The target was a VapC family toxin from a type II toxin-antitoxin system of Fibrobacter sp., possibly a single domain of the protein. The site was a mostly helical surface where a stretch near the N terminus met the acidic C-terminal helix, and the binder was an antibody Fv.

Target sequence: MATESSQKLKVYAETTFFSYLTGRLTTDRLVTYRQMLTRSWWTNVAPLCEVFVSQHVIAEAKDGDSEQADKRLSSIAGVSELDGFKPEVIELARKLIDGFAVPKTEGADALHIATAAYYGMDVLLTWNCKHMANPFTLPKTKKILEAAGFACPNVTTPERFMEDQENE

Starting design: VH: QVQLVQSGAEVKKPGASVKVSCKASGYTFTNYAMNWVRQAPGQGLEWMGNILLSDNTTNYNEKFKNRVTMTRDTSTSTVYMELSSLRSEDTAVYYCARERNFAFDYWGQGTLVTVSS VL: DIVMTQSPDSLAVSLGERATINCKSSQSLLDDNDGKLYVTWYQQKPGQPPKLLIYWNSFRYSGVPDRFSGSGSGTDFTLTISSLQAEDVAVYYCQNALSDPLTFGGGTKVEIK

The predicted pose of the binder on its target:
């Protein structure tokens, strides 16, 4: 009997998502609003998706203040983990850097994109608009990934994701 | 269709309080912040504060923080703004406004509050 | 508090001509992470609430005619109406959208000459 697959979107959530998810309350307007949107996505959207991280997310989540690192790592616990150390992922990340889609100094950002692309993620969910969800560099990222044989995930923020959902 | 409908005009004496309601419809109420902005007759716009509807976090303009309270009722999709210890200079039209992309994309029709002795 | 200073207070423009409204903030409205300028423009007609025109300096809100455009950098911002229409008679406000308290310019009244 053929079962019709009801496939959820596959979402790779990188470290900035978890930083906003668990960050301390603040008086900074942009941070406060992004925290609100991130919690909303986690509560209302994540259950409708398959959410993934990689070792690169976990490694970054350990960085910085130990109390905040513990909170980020706790929120990641139980999330499905992709193997971001596969040689093919590392090589794909290098192509993104060599092709100037990601600055040479931002190796971790390239690894997030490469991991999401290699494993066929539908979405790369990030607050990093400088190096990932950047409309000026995304066409180059897409070109490099497709030349290497991979579809480019929808690289987007929780804000943009929920906006698109509301406008459907 | 997104709609914000506010309670009717009010006349108050100095020292009283006023509570203005803003009923939202046509969208997922808890996904957005609600702001309150007032406009005195013939004057510009003044931000009073907001409430983040997912978790009830409030942020008040320091000018009003000892006199303003913003609350929500998620079961009726309604936000309230209460301003206490009213003075004549509080006479204004009070607007609720939904925040999306850090901008106020939908506004209530406004509620005139007149404070007179 | 970020002070938003608009000029001019009042502007008279012939139909079909260009209207230019200036706004200056006391601090930069740029967010380094997303590269966006957090300045917003509203239109308000008598007896009506404000309407959103432009957010993030240059993003036109849905349904706003393309004769409206925003430009600027750092602390200096401009709303341009490329060809004034009769329905554009209104008061225009710029707004700091970067940091609390959110603050508005004093408004610019645009009239038909």
């Amino acid at each position: 009997m053929a079962t019709e697959s009801s496939q959820k979107l596959k979402v790779y959530a990188e470290t900035t998502f978890f930083s906003y998810l668990t960050g301390r309350l603040t008086t900074d307007r942009l941070v406060t609003y992004r925290q609100m949107l991130t919690r909303s996505w986690w509560t209302n959207v994540a259950p409708l998706c398959e959410v993934f991280v990689s070792q690169h997310v976990i490694a970054e989540a350990k960085d910085g203040d130990s109390e905040q690192a513990d909170k980020r790592l706790s929120s990641i616990a139980g999330v499905s983990e992709l193997d971001g150390f596969k040689p093919e992922v590392i090589e794909l990340a290098r192509k993104l850097i060599d092709g100037f889609a990601v600055p040479k100094t931002e190796g971790a950002d390239a690894l997030h994109i490469a991991t999401a692309a290699y494993y066929g993620m539908d979405v790369l969910l990030t607050w990093n608009c400088k190096h990932m969800a950047n409309p000026f560099t995304l066409p180059k990222t897409k070109k490099i990934l497709e030349a290497a044989g991979f579809a480019c995930p929808n690289v987007t923020t929780p804000e943009r994701f929920m906006e698109d959902q509301e406008n459907e | 269709q997104v709609q914000l409908v506010q309670s009717g005009a009010e006349v108050k004496k100095p020292g009283a309080s006023v509570k203005v309601s803003c009923k939202a419809s046509g969208y997922t109420f808890t996904n957005y912040a609600m702001n309150w902005v007032r406009q005195a007759p013939g004057q510009g716009l003044e931000w009073m504060g907001n409430i983040l509807l997912s978790d009830n976090t409030t942020n008040y303009n320091e000018k009003f923080k000892n006199r303003v309270t913003m609350t929500r009722d998620t079961s009726t999709s309604t936000v309230y703004m209460e301003l206490s210890s009213l003075r004549s200079e509080d006479t204004a039209v009070y607007y609720c406004a939904r925040e999306r992309n850090f901008a106020f994309d939908y506004w209530g029709q406004g509620t005139l509050v007149t404070v007179s002795s | 508090d970020i002070v938003m200073t608009q000029s001019p207070d009042s502007l008279a423009v012939s139909l079909g001509e260009r209207a230019t409204i200036n706004c200056k903030s006391s601090q930069s409205l740029l967010d380094d992470n997303d590269g966006k300028l957090y300045v917003t423009w509203y239109q308000q007609k008598p007896g009506q609430p404000p309407k959103l025109l432009i957010y993030w300096n240059s993003f036109r809100y849905s349904g706003v005619p393309d004769r409206f455009s925003g430009s600027g950098s750092g602390t200096d911002f401009t709303l341009t109406i490329s060809s004034l229409q009769a329905e554009d008679v209104a008061v225009y406000y710029c707004q700091n959208a970067l940091s609390d308290p959110l603050t508005f310019g004093g408004g610019t009244k645009v009239e038909i000459k």

All structures were predicted, and every outcome was computed from them rather than measured. Numbering ran sequentially along each chain, and binder residues are marked heavy or light.

In the starting model, heavy Glu99 formed a salt bridge with target Arg29, while heavy Phe102 lay against target Leu30 and Tyr33. Light Tyr38 and Leu98 also met Leu30, and light Asp31 and Asp34 paired with target Arg34. CDR-H2 faced target Met36 and Arg39, and CDR-H3 reached target Glu163. This design was the first running best.

Relative to the running best, heavy D55L with light N33D did not appreciably alter the predicted association with the target. In CDR-H2, heavy Asp55 had formed a salt bridge with target Arg39, whereas leucine rested against Gln35, Met36 and Arg39. In CDR-L1, light Asn33 had hydrogen-bonded to the backbone of target Trp127 and Lys130, and aspartate made a salt bridge with Lys130 instead. Nearby heavy-chain hydrogen bonds to target Met36 and Ser40 also shifted. The result could have meant two neutral edits or opposing effects, and neither edit was kept.

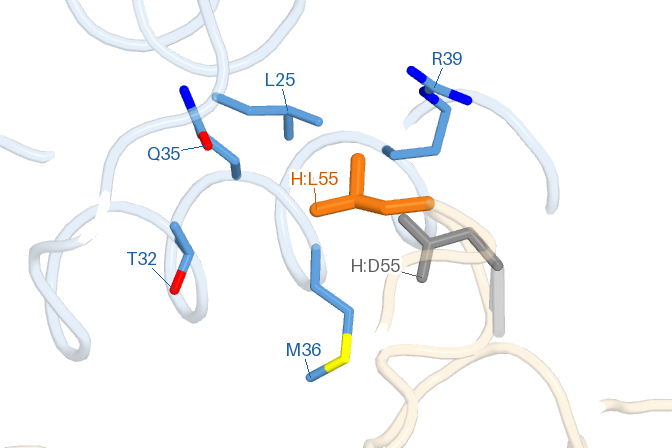
Heavy D55L near target Leu25, Gln35, Met36 and Arg39, with the old side chain gray, the new one orange and target residues blue. Only one of the repeated predictions is pictured each time, with dashes for its possible hydrogen bonds; some don't hold up in repeat predictions, and the text doesn't count them.

Judged against the running best, the variant with heavy N31Q and heavy F102D had a far looser predicted hold on the target. Heavy Asn31, in CDR-H1, had hydrogen-bonded to target Ser40, and heavy Phe102, in CDR-H3, had covered Leu30 and Tyr33. The variant could not be placed reliably, so its contacts were unknown. Putting a carboxylate against that hydrophobic patch was a plausible cause, although the longer amide at position 31 could not be ruled out.

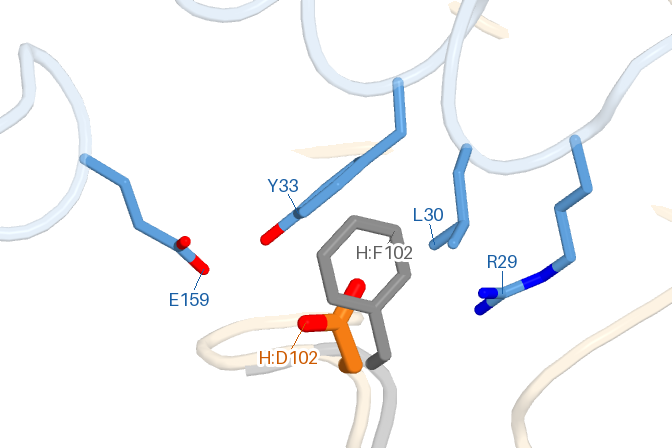
Heavy F102D with target Arg29, Leu30, Tyr33 and Glu159.

The variant carrying heavy N50T and light Y38K engaged the target far less strongly in the predictions than the running best did. Heavy Asn50, in CDR-H2, had only grazed target Arg29, while light Tyr38, in CDR-L1, had leaned on Leu30. No dependable binding arrangement emerged. Lysine removed an aromatic face and may have brought positive charge close to target Arg34, but the two edits could not be separated.

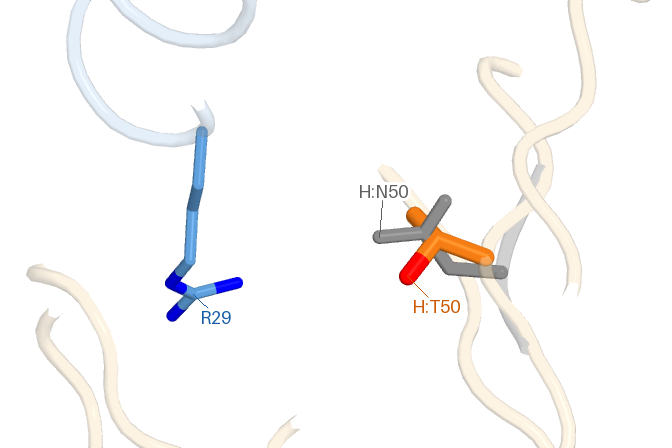
Heavy N50T beside target Arg29, with the variant laid onto the earlier design's pose.

Applied to this binder, heavy F102Y was predicted to be neutral for binding. Tyrosine preserved the contacts of phenylalanine with target Leu30 and Tyr33 and also reached Glu159. The ring appeared to be the useful part, with the hydroxyl tolerated but adding little. Phenylalanine stayed.

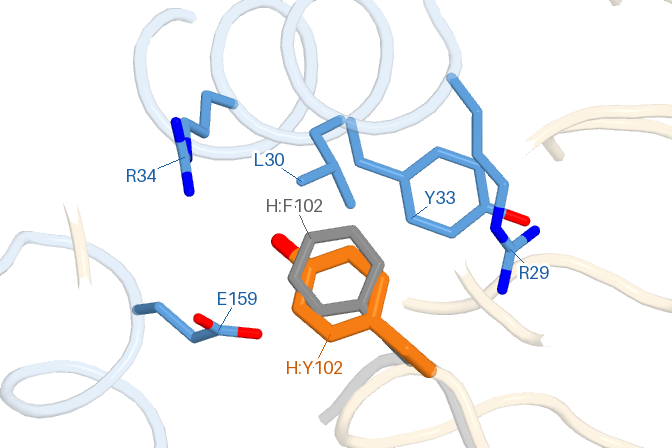
Heavy F102Y among target Arg29, Leu30, Tyr33, Arg34 and Glu159.

Light Y38M amounted to a large downgrade in predicted binding. With the tyrosine that had rested on target Leu30 replaced, the model no longer settled on a trustworthy complex. This single edit showed that light Tyr38 mattered in its own right. Methionine is hydrophobic but flexible, which suggested that the position needed the shape of the ring, either to meet Leu30 or to support neighboring loops.

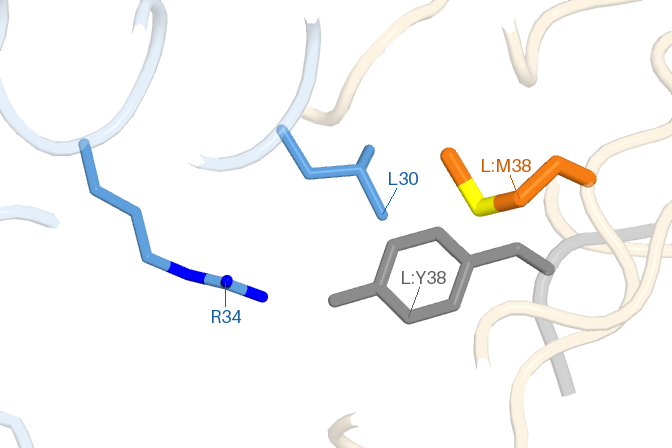
Light Y38M with target Leu30 and Arg34.

Relative to the running best, light N33D alone weakened the predicted association. The hydrogen bonds from light Asn33 to the backbone of target Trp127 and Lys130 disappeared, and aspartate only brushed Arg34 and Lys130. The salt bridge seen in the first variant did not recur. Aspartate cannot donate a side-chain hydrogen bond as asparagine can, which probably cost something while this loop was touching the target.

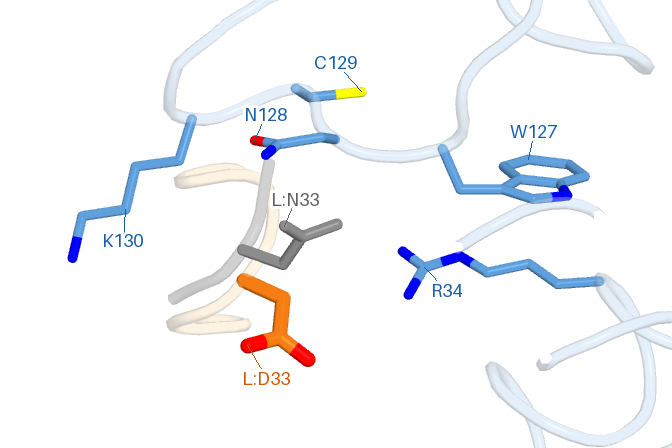
Light N33D near target Arg34, Trp127, Cys129 and Lys130.

Judged against the running best, the heavy D55L variant had a firmer predicted hold on the target. Leucine gave up the salt bridge to target Arg39 and nestled against Leu25, Met36 and Arg39. An exposed ion pair often gains little over contact with water, so covering these nonpolar surfaces was probably worth more. The first variant now looked like a gain from this edit canceled by light N33D. Heavy D55L was carried forward in the new running best.

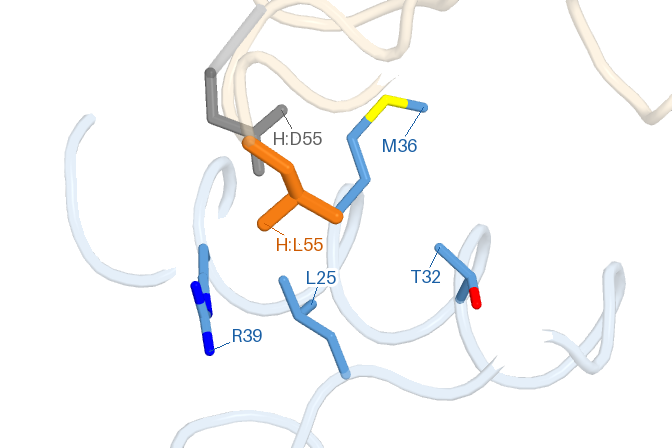
Heavy D55L with target Leu25, Thr32, Met36 and Arg39.

The light S99A variant was predicted to engage the target about as strongly as the running best did. Serine and alanine at this CDR-L3 position both made only glancing contact with target Arg29, so the hydroxyl seemed dispensable. A new backbone hydrogen bond from heavy Phe102 to Arg29 brought no evident benefit, and the edit was dropped.

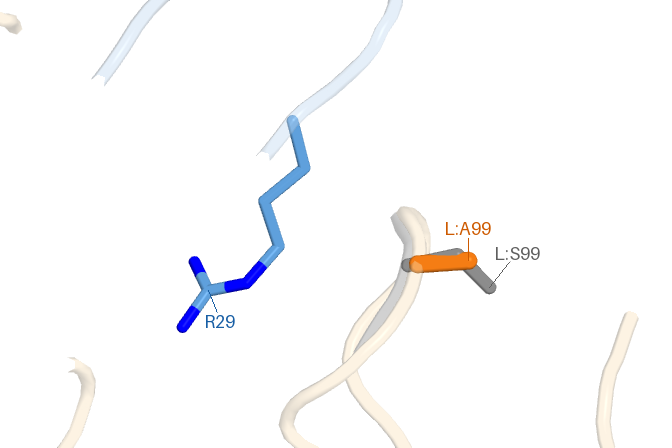
Light S99A beside target Arg29.

Heavy Y32R, in CDR-H1, was predicted to be neutral for binding. Tyrosine had hydrogen-bonded to target Glu166, and arginine turned that contact into a salt bridge, while heavy Arg100 gained a hydrogen bond to target Asn167. Matching the charge of the acidic helix apparently just traded one polar interaction for another of similar worth. The running best was unchanged.

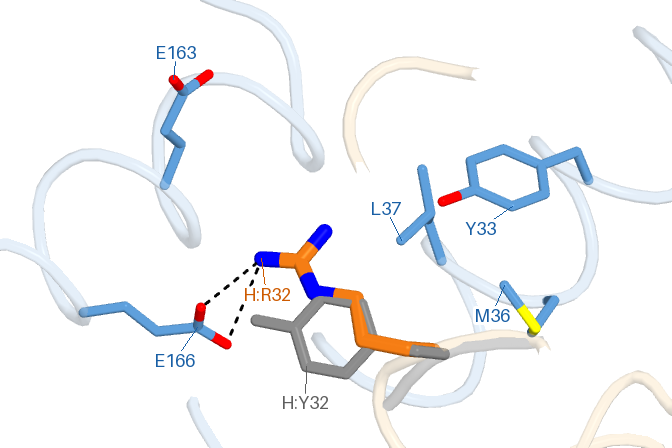
Heavy Y32R with target Tyr33, Leu37, Glu163 and Glu166.

Light Y38I with light S99H was a large downgrade to modelled binding. Isoleucine lost the contact that tyrosine had made with target Leu30 and found no lasting replacement, while histidine, like serine, scarcely met Arg29. Light Asp34 lost its salt bridge to target Arg34, and heavy Glu99 lost its contacts with Tyr33, though neighboring CDR-H3 residues picked up new ones. Histidine may have contributed, but every variant lacking light Tyr38 had fared badly, pointing again to the ring.

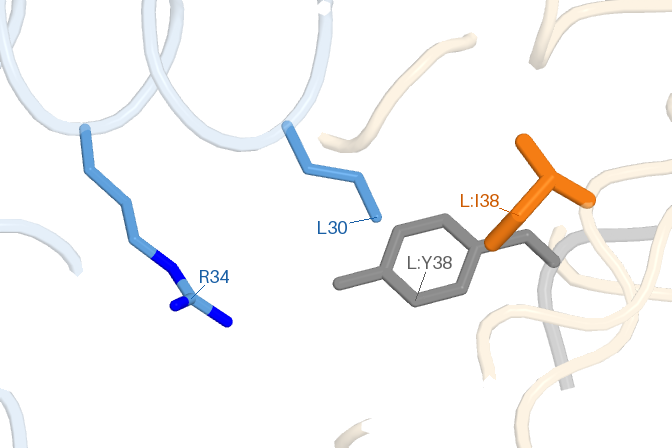
Light Y38I with target Leu30 and Arg34.

Relative to the running best, heavy S54E with heavy L55V weakened the computed association. Heavy Ser54 had sat at the fringe of target Met36 and Ser40, and glutamate pressed against Arg39 and Ser40 without forming a salt bridge. Valine retained the contacts of leucine with Leu25 and Met36 but no longer reached Arg39. The shorter side chain, the unpaired charge or both could have been responsible.

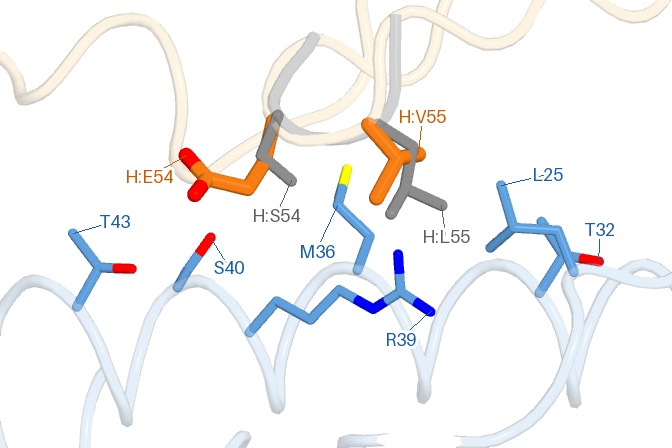
Heavy L55V and S54E near target Leu25, Met36, Arg39 and Ser40.

Judged against the running best, the variant with heavy T57K and light D100Y had a firmer predicted hold. In CDR-H2, threonine had hardly reached target Leu25, whereas lysine lay along Leu25 and Thr32, presumably using its long hydrocarbon stem. In CDR-L3, tyrosine contacted target Arg29 as aspartate had, but offered a broad ring of the kind that suits a guanidinium group. Heavy Phe102 also gained a backbone hydrogen bond to Arg29. Neither edit was tested alone, so the credit belonged to the pair, and both were carried forward.

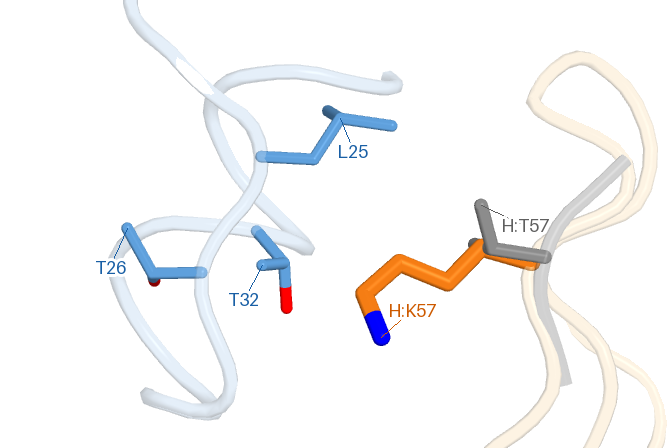
Heavy T57K with target Leu25, Thr26 and Thr32.

The heavy Y32W variant was predicted to engage the target more strongly than the running best did. Like tyrosine, tryptophan hydrogen-bonded to target Glu166, but it also fitted against Leu37, Met162, Glu163 and Glu166. Heavy Thr28 and Asn31 gained contacts nearby. Meanwhile, light Asn33 and Asp34 let go of target Trp127 and Cys129, and the backbone bond from heavy Phe102 to Arg29 was lost. Since arginine had been neutral here, the gain likely came from the larger ring filling space between the helices. This variant became the running best.

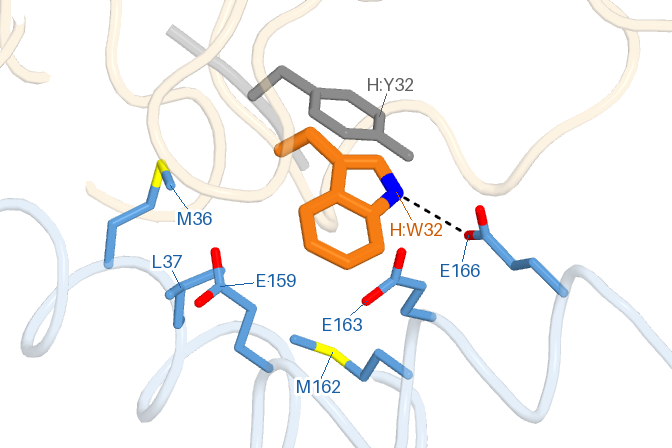
Heavy Y32W among target Leu37, Met162, Glu163 and Glu166.

Applied to this binder, heavy N101S with light N33D was predicted to be neutral. In CDR-H3, serine kept the hydrogen bond that asparagine had made to target Glu163, while its backbone bond moved from Glu159 to Tyr33. Other contacts shifted, including loss of the salt bridge from heavy Arg100 to Glu163. Light position 33 had no persistent target contact with either side chain, which may explain why aspartate now carried no visible penalty. Neither edit was kept.

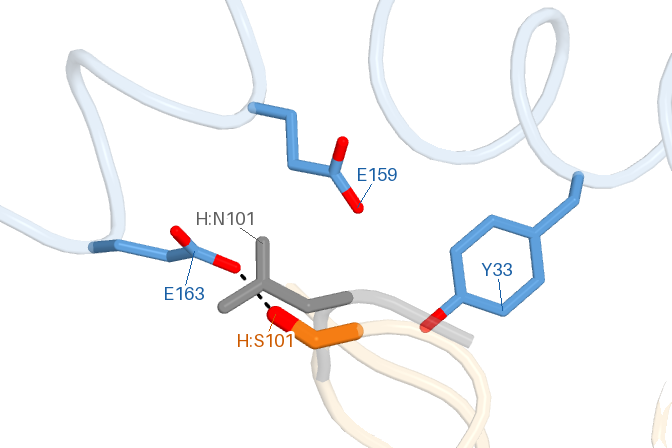
Heavy N101S with target Tyr33, Glu159 and Glu163.

The best design overall combined heavy Y32W, D55L and T57K with light D100Y. It was predicted to bind far better than the start, with a confidently modelled interface.

Final design: VH: QVQLVQSGAEVKKPGASVKVSCKASGYTFTNWAMNWVRQAPGQGLEWMGNILLSLNKTNYNEKFKNRVTMTRDTSTSTVYMELSSLRSEDTAVYYCARERNFAFDYWGQGTLVTVSS VL: DIVMTQSPDSLAVSLGERATINCKSSQSLLDDNDGKLYVTWYQQKPGQPPKLLIYWNSFRYSGVPDRFSGSGSGTDFTLTISSLQAEDVAVYYCQNALSYPLTFGGGTKVEIK

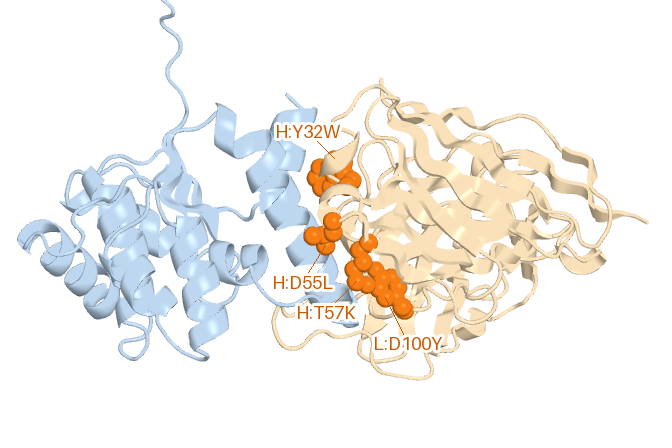
The whole final complex, with the target pale blue, the binder pale orange and side chains that differ from the start as orange spheres.

The predictions favored broad hydrophobic and aromatic contact held within a polar network. Around target Leu30 and Tyr33, they favored tyrosine at light 38 and either phenylalanine or tyrosine at heavy 102. The patch formed by target Leu25, Met36 and Arg39 suited leucine at heavy 55, and the space by target Leu37, Met162 and Glu166 suited tryptophan at heavy 32. Lysine at heavy 57 and tyrosine at light 100 were favored as a pair. The final model also paired heavy Glu99 with target Arg29, light Asp31 and Asp34 with Arg34, and heavy Arg98 and Arg100 with the acidic helix, although none of these binder residues was edited.

The clearest thing to avoid was replacing light Tyr38 with a nonaromatic side chain. Aspartate at light 33 was disfavored while that position touched the target. Aspartate at heavy 102, and glutamate at heavy 54 with valine at 55, were suspect on the evidence of combined edits only. An added salt bridge did not by itself improve predicted binding, and the gains came with side chains that covered more of the target's surface.